Student: The target is a DUF1127 domain-containing protein from Bradyrhizobium.

Target sequence: MSSAIELIVDGYARLKDRQSLEELRMHRRRLAVDLKARTGFDCRWSIAQVEQDIAVIEAGLETLSSPADRGQLPSQPIRRFAARA

Starting minibinder sequence: QSIKEFLIEQFKDYVEFVVSLVSDEEDRKEFEKKGDKFVEKFEKKIDEFEPFVEDVDNDGGVDVDEEEFYEIFFLKEQDKFMYYFAKYLIDRQ

Predicted complex (target, then binder):
Amino acid sequence: MSSAIELIVDGYARLKDRQSLEELRMHRRRLAVDLKARTGFDCRWSIAQVEQDIAVIEAGLETLSSPADRGQLPSQPIRRFAARA
Amino acid sequence: QSIKEFLIEQFKDYVEFVVSLVSDEEDRKEFEKKGDKFVEKFEKKIDEFEPFVEDVDNDGGVDVDEEEFYEIFFLKEQDKFMYYFAKYLIDRQ
């Protein structure tokens, strides 16, 4: 069963909404810093969850920068323009 | 600042952040209203929550770490709200 964060990241990746994923990663990173800086209470469970969320988000961002997105020139001759300028 | 107050602040920030990810203005207002209700429910439950029964001694068993209990509750409530948002993203496609 997928977690809620996995579903959200997959949704944004399918929409190719890199900006939302980057904002989500930044928010999660700031939360992790705040949780780790707290000295009166050890937020181990929350830190572990947030770090896992970050890993999920980073995996989603990686799919948006995958070789399929950049190196979309397989061996077949793709002539999108048919030599028209 | 107590762990309760800290987690309430984190929950509010999380809800506001998720609402900000909703691009459609009308949908965002709906999520803001739902988010406000989730926050109110969270504040009420965590404030009225009694992690120990009234006779708080070791006669009935080992108490769960109070702070871990609040963390687990916090994570569960975040998950519920995130599920509603995930469903919204899927439906909107």

All structures and binding outcomes here are computed predictions, not measurements.

What does Q10V+D13N+L21Y do in the binder's first helix?

Tutor: This variant is predicted to bind more weakly, so the starting design remains the template. There, binder Gln10 rests against target Leu31, binder Asp13 hydrogen-bonds to target His27, and binder Leu21 grazes target Tyr12 and Glu23. The variant cannot be placed reliably on the target, so its contacts are unknown and no single change can be blamed.

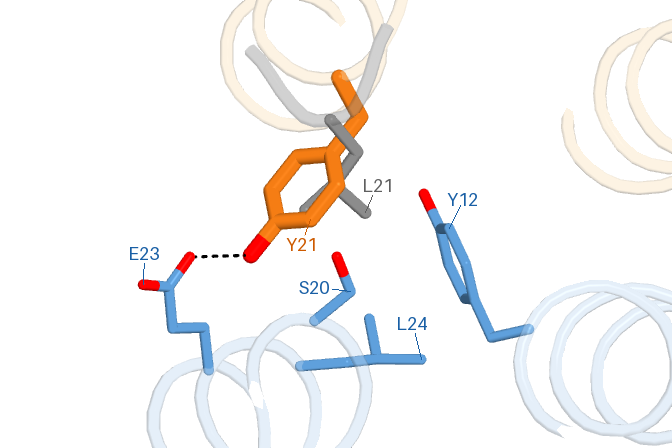
L21Y near target Tyr12, Ser20, Glu23 and Leu24, with the old side chain gray, the new one orange and target residues blue. Each close-up shows one of several predicted models, with close polar atoms joined by dashes; the text goes by what most predictions agree on, which may be fewer bonds.

Student: What about F6M+L21F+E67Q?

Tutor: It is expected to reduce affinity and is set aside. In the template, Phe6 of the first helix lies against target Leu35 and Arg38, while Glu67 of the third helix meets target Phe41. Flexible methionine may be a poor substitute for a flat ring, but the new binding arrangement is too uncertain to tell.

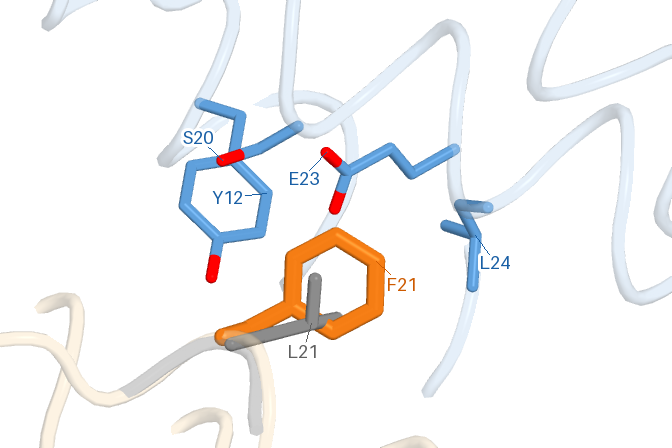
L21F, with the variant overlaid on the template's pose, near target Tyr12, Ser20, Glu23 and Leu24.

Student: And F6N+F17L+D79T?

Tutor: That variant is predicted to bind much more weakly, and the template stays. Binder Phe17, in the first helix, spreads across target Glu23, Leu24 and His27, whereas binder Asp79, in the third, only brushes target Ala4. Removing the rings at both 6 and 17 plausibly costs buried nonpolar surface, though there is no dependable structure to confirm it.

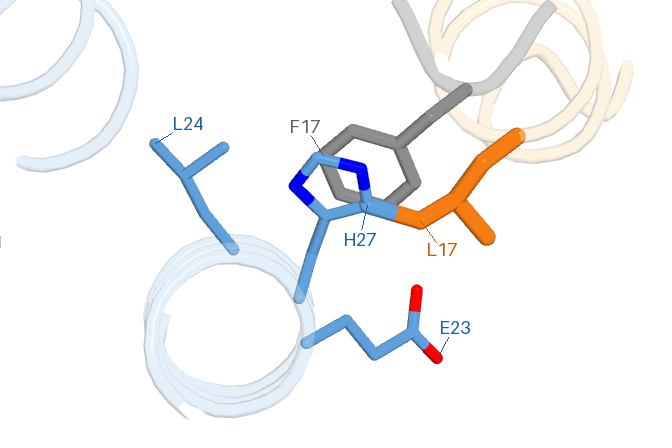
F17L beside target Glu23, Leu24 and His27.

Student: How does L21A+E67K+Y83M fare?

Tutor: Predicted affinity is about the same, so it is not adopted. In the binder's third helix, Met83 keeps tyrosine's contacts with target Ala4 and Leu7 but loses its hydrogen bond to the backbone of target Ser2. Binder Ala21 remains marginal, and binder Lys67 still meets target Phe41. The hydrogen bond and the larger side chain at 21 both appear dispensable.

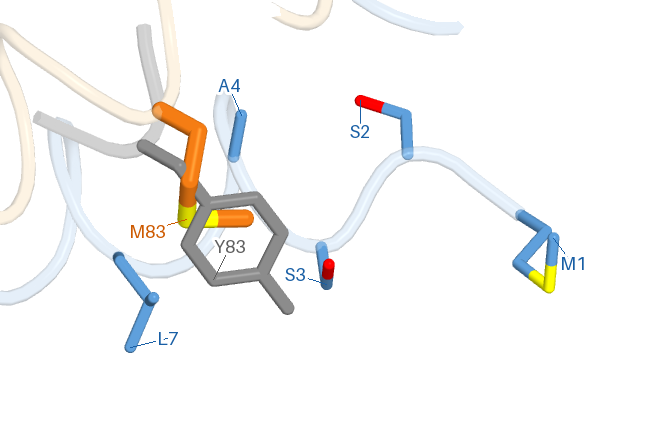
Y83M near target Met1, Ser2, Ser3, Ala4 and Leu7.

Student: What does E67K do alone?

Tutor: It is expected to leave affinity essentially unchanged, and the template stands. Like glutamate, lysine leans on target Phe41, although it brings a positive charge near target Arg44. Since either charge is tolerated, the contact may depend mostly on the carbon stretch both side chains offer.

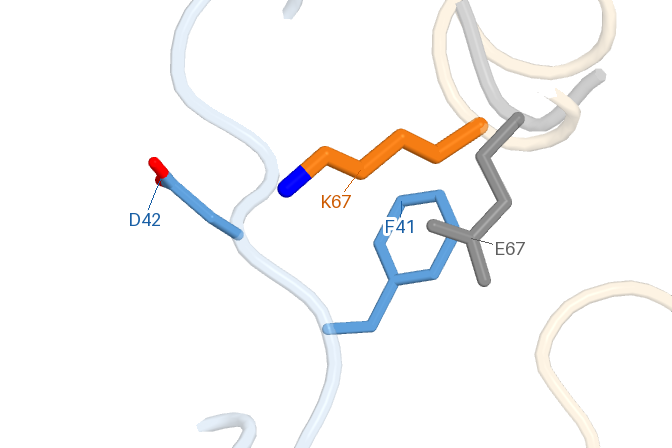
E67K beside target Phe41 and Asp42.

Student: What happens with D13N+F17E+L21R?

Tutor: These changes are expected to reduce affinity sharply and are dropped. They alter the binder's hydrogen-bond partner for target His27 and put charges where Phe17 and Leu21 were. Glutamate at 17 would seem ill suited to nonpolar target Leu24 and acidic target Glu23. That is an inference from the template, because the variant has no trustworthy placement.

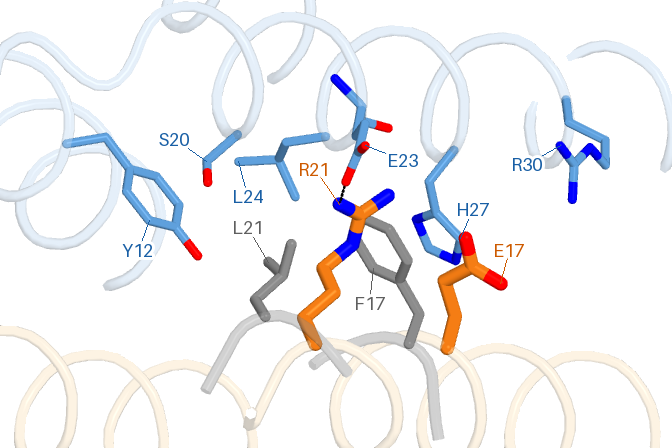
F17E+L21R near target Tyr12, Ser20, Glu23, Leu24, His27 and Arg30.

Student: And Y14F, in the first helix?

Tutor: It is predicted to bind much more tightly and becomes the template. Binder Tyr14 lies against target Arg28, and Phe14 keeps that contact while adding target His27. Only a hydroxyl is removed, which suggests that this polar group is costly to bury here or keeps the ring from settling. Farther away, binder Leu89 gains target Gly11 and binder Gln93 gains target Leu15, while binder Glu68 loses its hold on target Trp45.

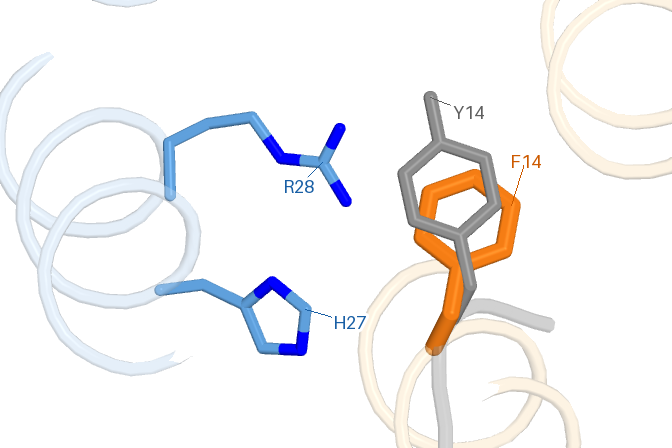
Y14F beside target His27 and Arg28.

Student: What about S2P+F85I+A86L?

Tutor: This variant is predicted to bind far more weakly and is not kept. In the binder's third helix, Phe85 spans target Ile8 and Tyr12, but Ile85 reaches only the former. Binder Leu86 adds target Ile8 to alanine's contact with target Leu7, and binder position 2 stays peripheral. The backbone hydrogen bond from binder Gln1 to target Arg38 also disappears. Losing the ring, crowding at 86 or stiffening the opening loop with proline could each contribute.

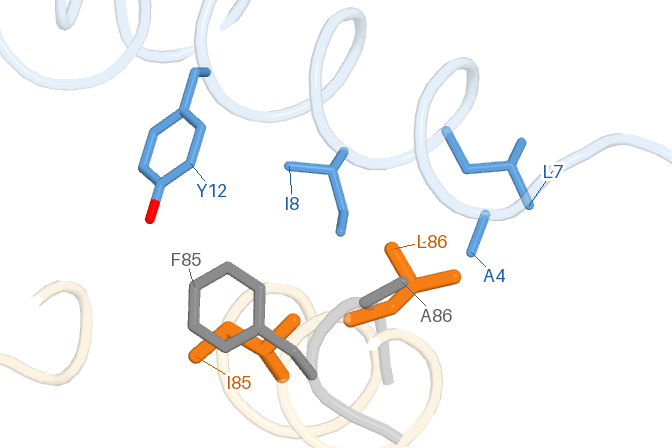
A86L+F85I near target Ala4, Leu7, Ile8 and Tyr12.

Student: How does F74Y, in the third helix, turn out?

Tutor: It is expected to reduce affinity, so the binder keeps Phe74. That residue skims target Ser46, and tyrosine adds only a faint touch of target Leu31. Elsewhere, binder Met82 loses target Ile5 while other contacts appear. An awkwardly buried hydroxyl is possible, but the contacts do not clearly explain the result.

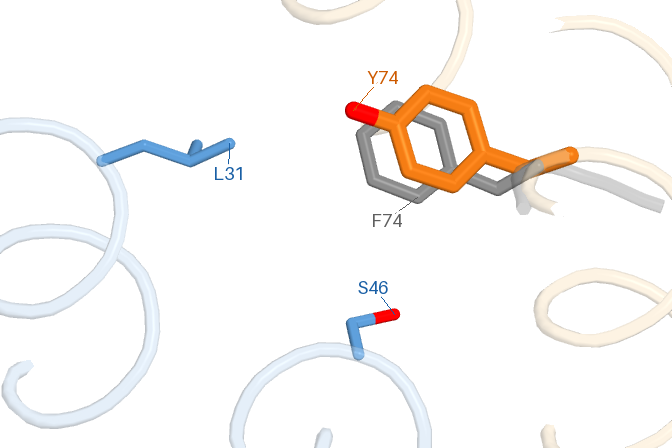
F74Y beside target Leu31 and Ser46.

Student: What does F14L+E71N+L75I do?

Tutor: It is expected to enhance affinity, and all three changes enter the template. In the binder's third helix, Asn71 retains glutamate's contacts with target Cys43 and Trp45 and its hydrogen bonds to the side chain and backbone of target Ser46. It gives up target Phe41 but bonds to the backbone of target Asp42, as binder Glu67 now does too. A short, neutral amide may suit a loop that already carries an acid.

Binder Leu14 keeps target His27 and loses target Arg28, while binder Ile75 covers target Trp45, Ser46 and Gln49 just as leucine does. The credit belongs to the combination.

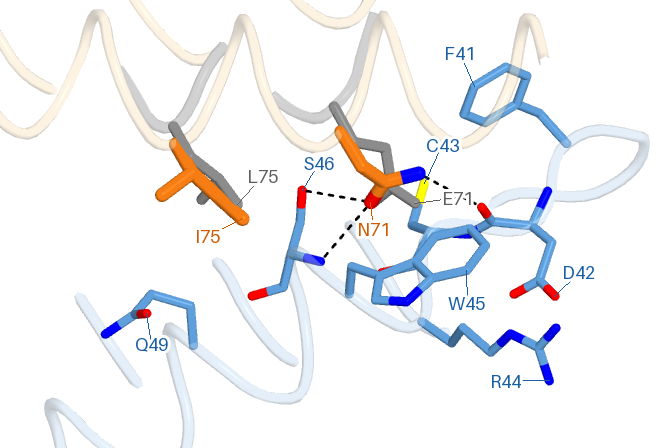
E71N+L75I near target Phe41, Asp42, Cys43, Arg44, Trp45, Ser46 and Gln49.

Student: And Y70F+N71L+Y83W, all in the third helix?

Tutor: The variant is predicted to bind more weakly, leaving the template as it is. Binder Leu71 has no polar side-chain group, and of asparagine's partners it retains only target Cys43. Binder Phe70 loses tyrosine's contact with target Phe41, while the larger Trp83 adds target Ser3. The missing hydrogen bonds at 71 are a plausible cause, though that change is not isolated.

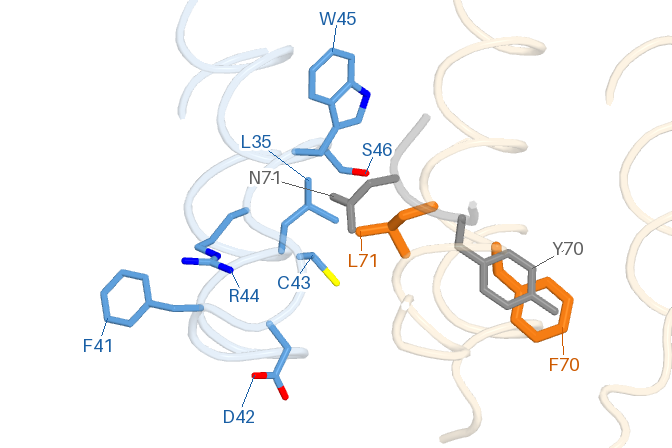
N71L+Y70F near target Leu35 and the stretch from Phe41 to Ser46.

Student: What comes of I3F+F6D+M82V?

Tutor: It is expected to reduce affinity greatly and is discarded. The template's Ile3 sits against target Arg38 and Phe41, its Phe6 against target Asp34, Leu35 and Arg38, and its Met82 against target Ile8. Aspartate at 6 would remove a broad nonpolar face and might repel target Asp34. With no convincing model of this complex, that remains a guess.

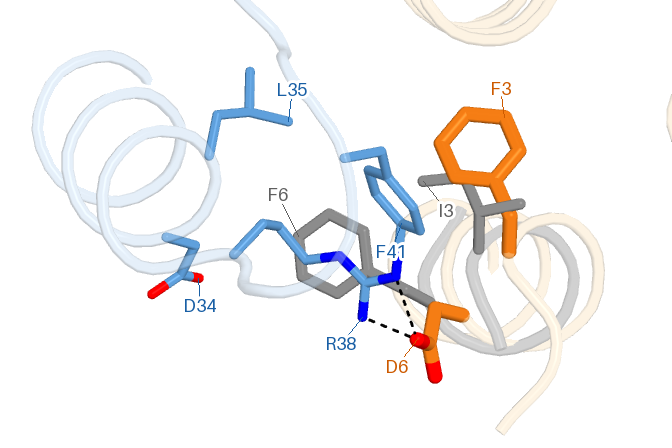
F6D+I3F near target Asp34, Leu35, Arg38 and Phe41.

Student: How about Q10L+E68K+Y83M?

Tutor: This one is predicted to bind more tightly and takes over as the template. Where binder Gln10 meets only target Leu31, Leu10 also reaches target Asp34 and Leu35, a sensible match of leucine against leucines. Binder Lys68 settles against target Trp45, which Glu68 hardly reaches, perhaps because lysine's long chain suits an aromatic face. Binder Met83 preserves the contacts with target Ala4 and Leu7. The gains at 10 and 68 are suggestive, but their effects cannot be separated.

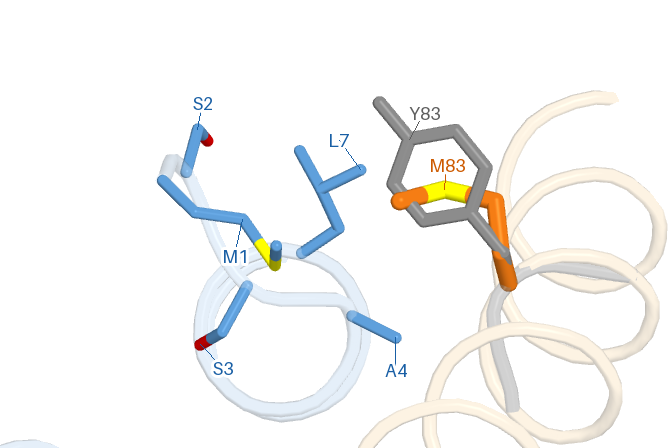
Y83M beside target Met1, Ser2, Ser3, Ala4 and Leu7.

Student: What about I3V+V64L+L89M?

Tutor: It is predicted to bind about as tightly as the template, which stays. Binder Val3 still meets target Phe41, and binder Met89 covers target Ile8, Gly11 and Tyr12 as leucine does. Binder Leu64 makes fuller contact with target Trp45 than valine, without evident net benefit. These modest nonpolar swaps seem tolerated together.

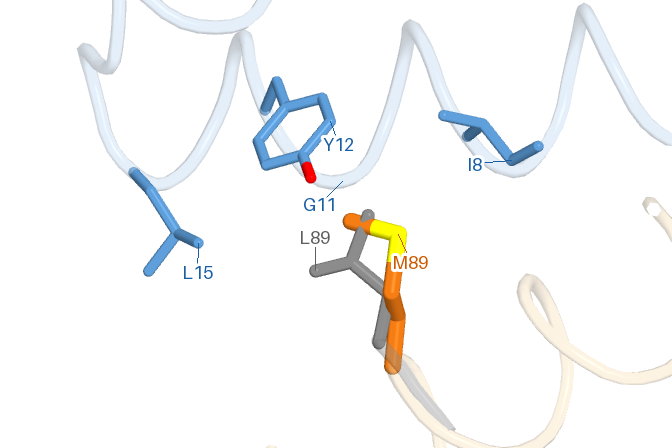
L89M near target Ile8, Gly11, Tyr12 and Leu15.

Student: And L14I+L21A+A86G?

Tutor: Expected affinity hardly moves, so none is carried forward. Binder Ile14 keeps target His27 and adds target Leu31, while binder Ala21 stays at the fringe. Without alanine's methyl group, binder Gly86 only grazes target Leu7 and Ile8. The gains and losses may cancel, or each may matter little.

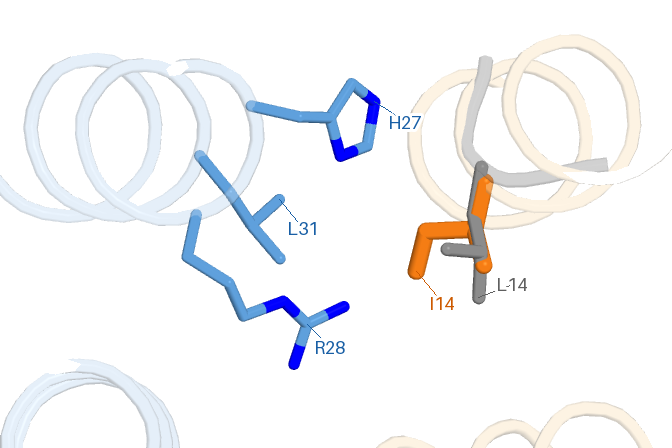
L14I beside target His27, Arg28 and Leu31.

Student: What does Q93N do at the binder's C-terminus?

Tutor: No appreciable difference in affinity is predicted, and the template keeps Gln93. Both amides rest against target Leu15, so this loop contact apparently tolerates a side chain one carbon shorter.

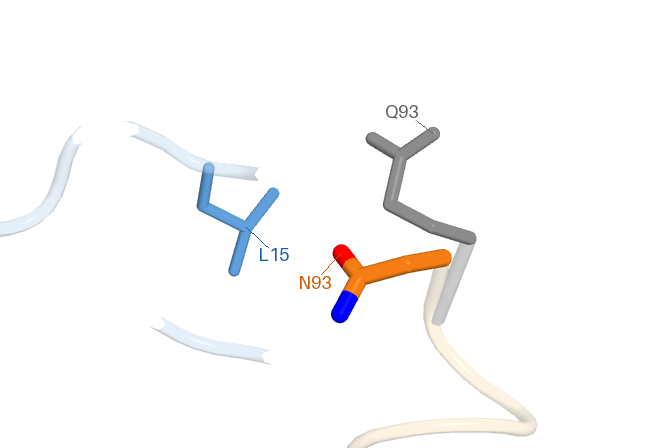
Q93N beside target Leu15.

Student: How does E67R+Q78W+M82T fare?

Tutor: It is predicted to bind much more weakly and is set aside. Along the template's third helix, Glu67 hydrogen-bonds to the backbone of target Asp42, Gln78 hydrogen-bonds to target Arg28, and Met82 contacts target Ile8. Bulky tryptophan or short, polar threonine could disturb that fit. Lysine at 67 is tolerated in the starting design, so charge reversal alone is a doubtful explanation. The variant's position on the target is too uncertain to say more.

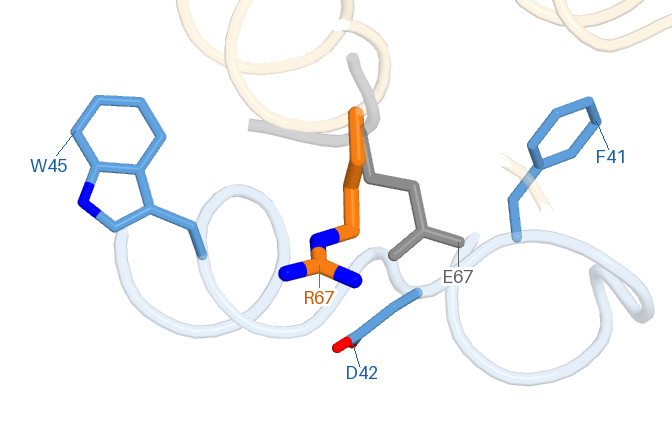
E67R near target Phe41, Asp42 and Trp45.

Student: What happens with L10A+L14E+I75L?

Tutor: It is expected to reduce affinity, so the template holds. Binder Ala10 scarcely reaches target Leu31 and loses target Asp34 and Leu35, while binder Leu75 loses target Trp45. Binder Glu14 forms a hydrogen bond to target His27 and a salt bridge with target Arg28. These polar gains apparently fail to repay the lost nonpolar contact, or the cost of drawing a charge out of water.

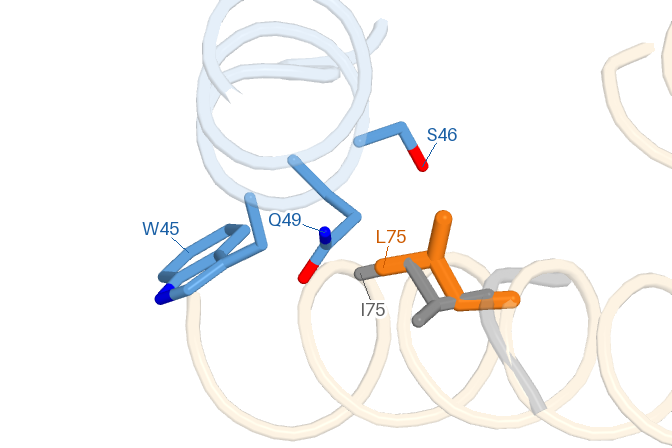
I75L beside target Trp45, Ser46 and Gln49.

Student: Which design comes out best overall?

Tutor: The one carrying Q10L+Y14L+E68K+E71N+L75I+Y83M. It is predicted to bind much more tightly than the starting design, and its interface is modelled with confidence.

Final sequence: QSIKEFLIELFKDLVEFVVSLVSDEEDRKEFEKKGDKFVEKFEKKIDEFEPFVEDVDNDGGVDVDEEKFYNIFFIKEQDKFMMYFAKYLIDRQ

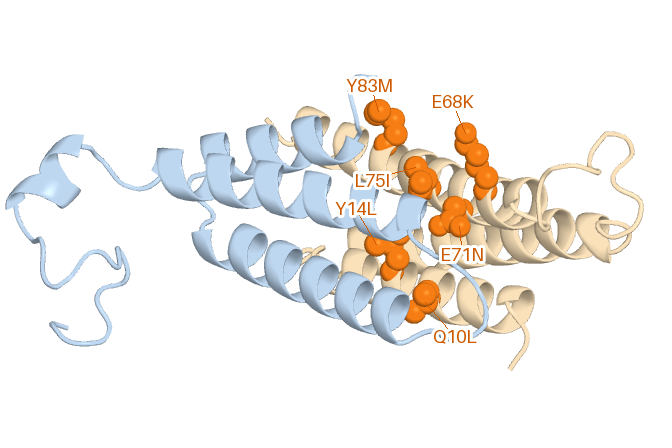
The final complex, with the target pale blue, the binder pale orange and side chains that differ from the start as orange spheres.

Student: So what does this target want from a binder?

Tutor: The predictions favor a largely nonpolar face on the binder's first helix. Ile3 meets target Phe41, Phe6 and Leu10 cover the region around target Leu31 and Leu35, and Phe17 lies over target Leu24 and His27. Binder position 14, beside target His27, suits phenylalanine, leucine or isoleucine, and removing its hydroxyl is the only predicted gain traceable to a single change.

On the binder's third helix, they favor a hydrogen-bonding side chain at 71, with asparagine engaging target Asp42 and Ser46, flanked by Lys68 and Ile75 against target Trp45. Binder Gln78 supplies a polar partner for target Arg28. Farther along, binder Met82, Met83, Phe85, a small residue at 86 and Leu89 cover the patch formed by target Leu7, Ile8 and Tyr12. Binder positions 21 and 93 appear to tolerate shorter side chains.

The predictions argue against tyrosine at binder positions 14 and 74. Less certainly, because the changes come in groups, they also disfavor removing the rings at 6, 17 or 85, shrinking 10 or 82, placing acids at 6, 14 or 17, and making 71 nonpolar.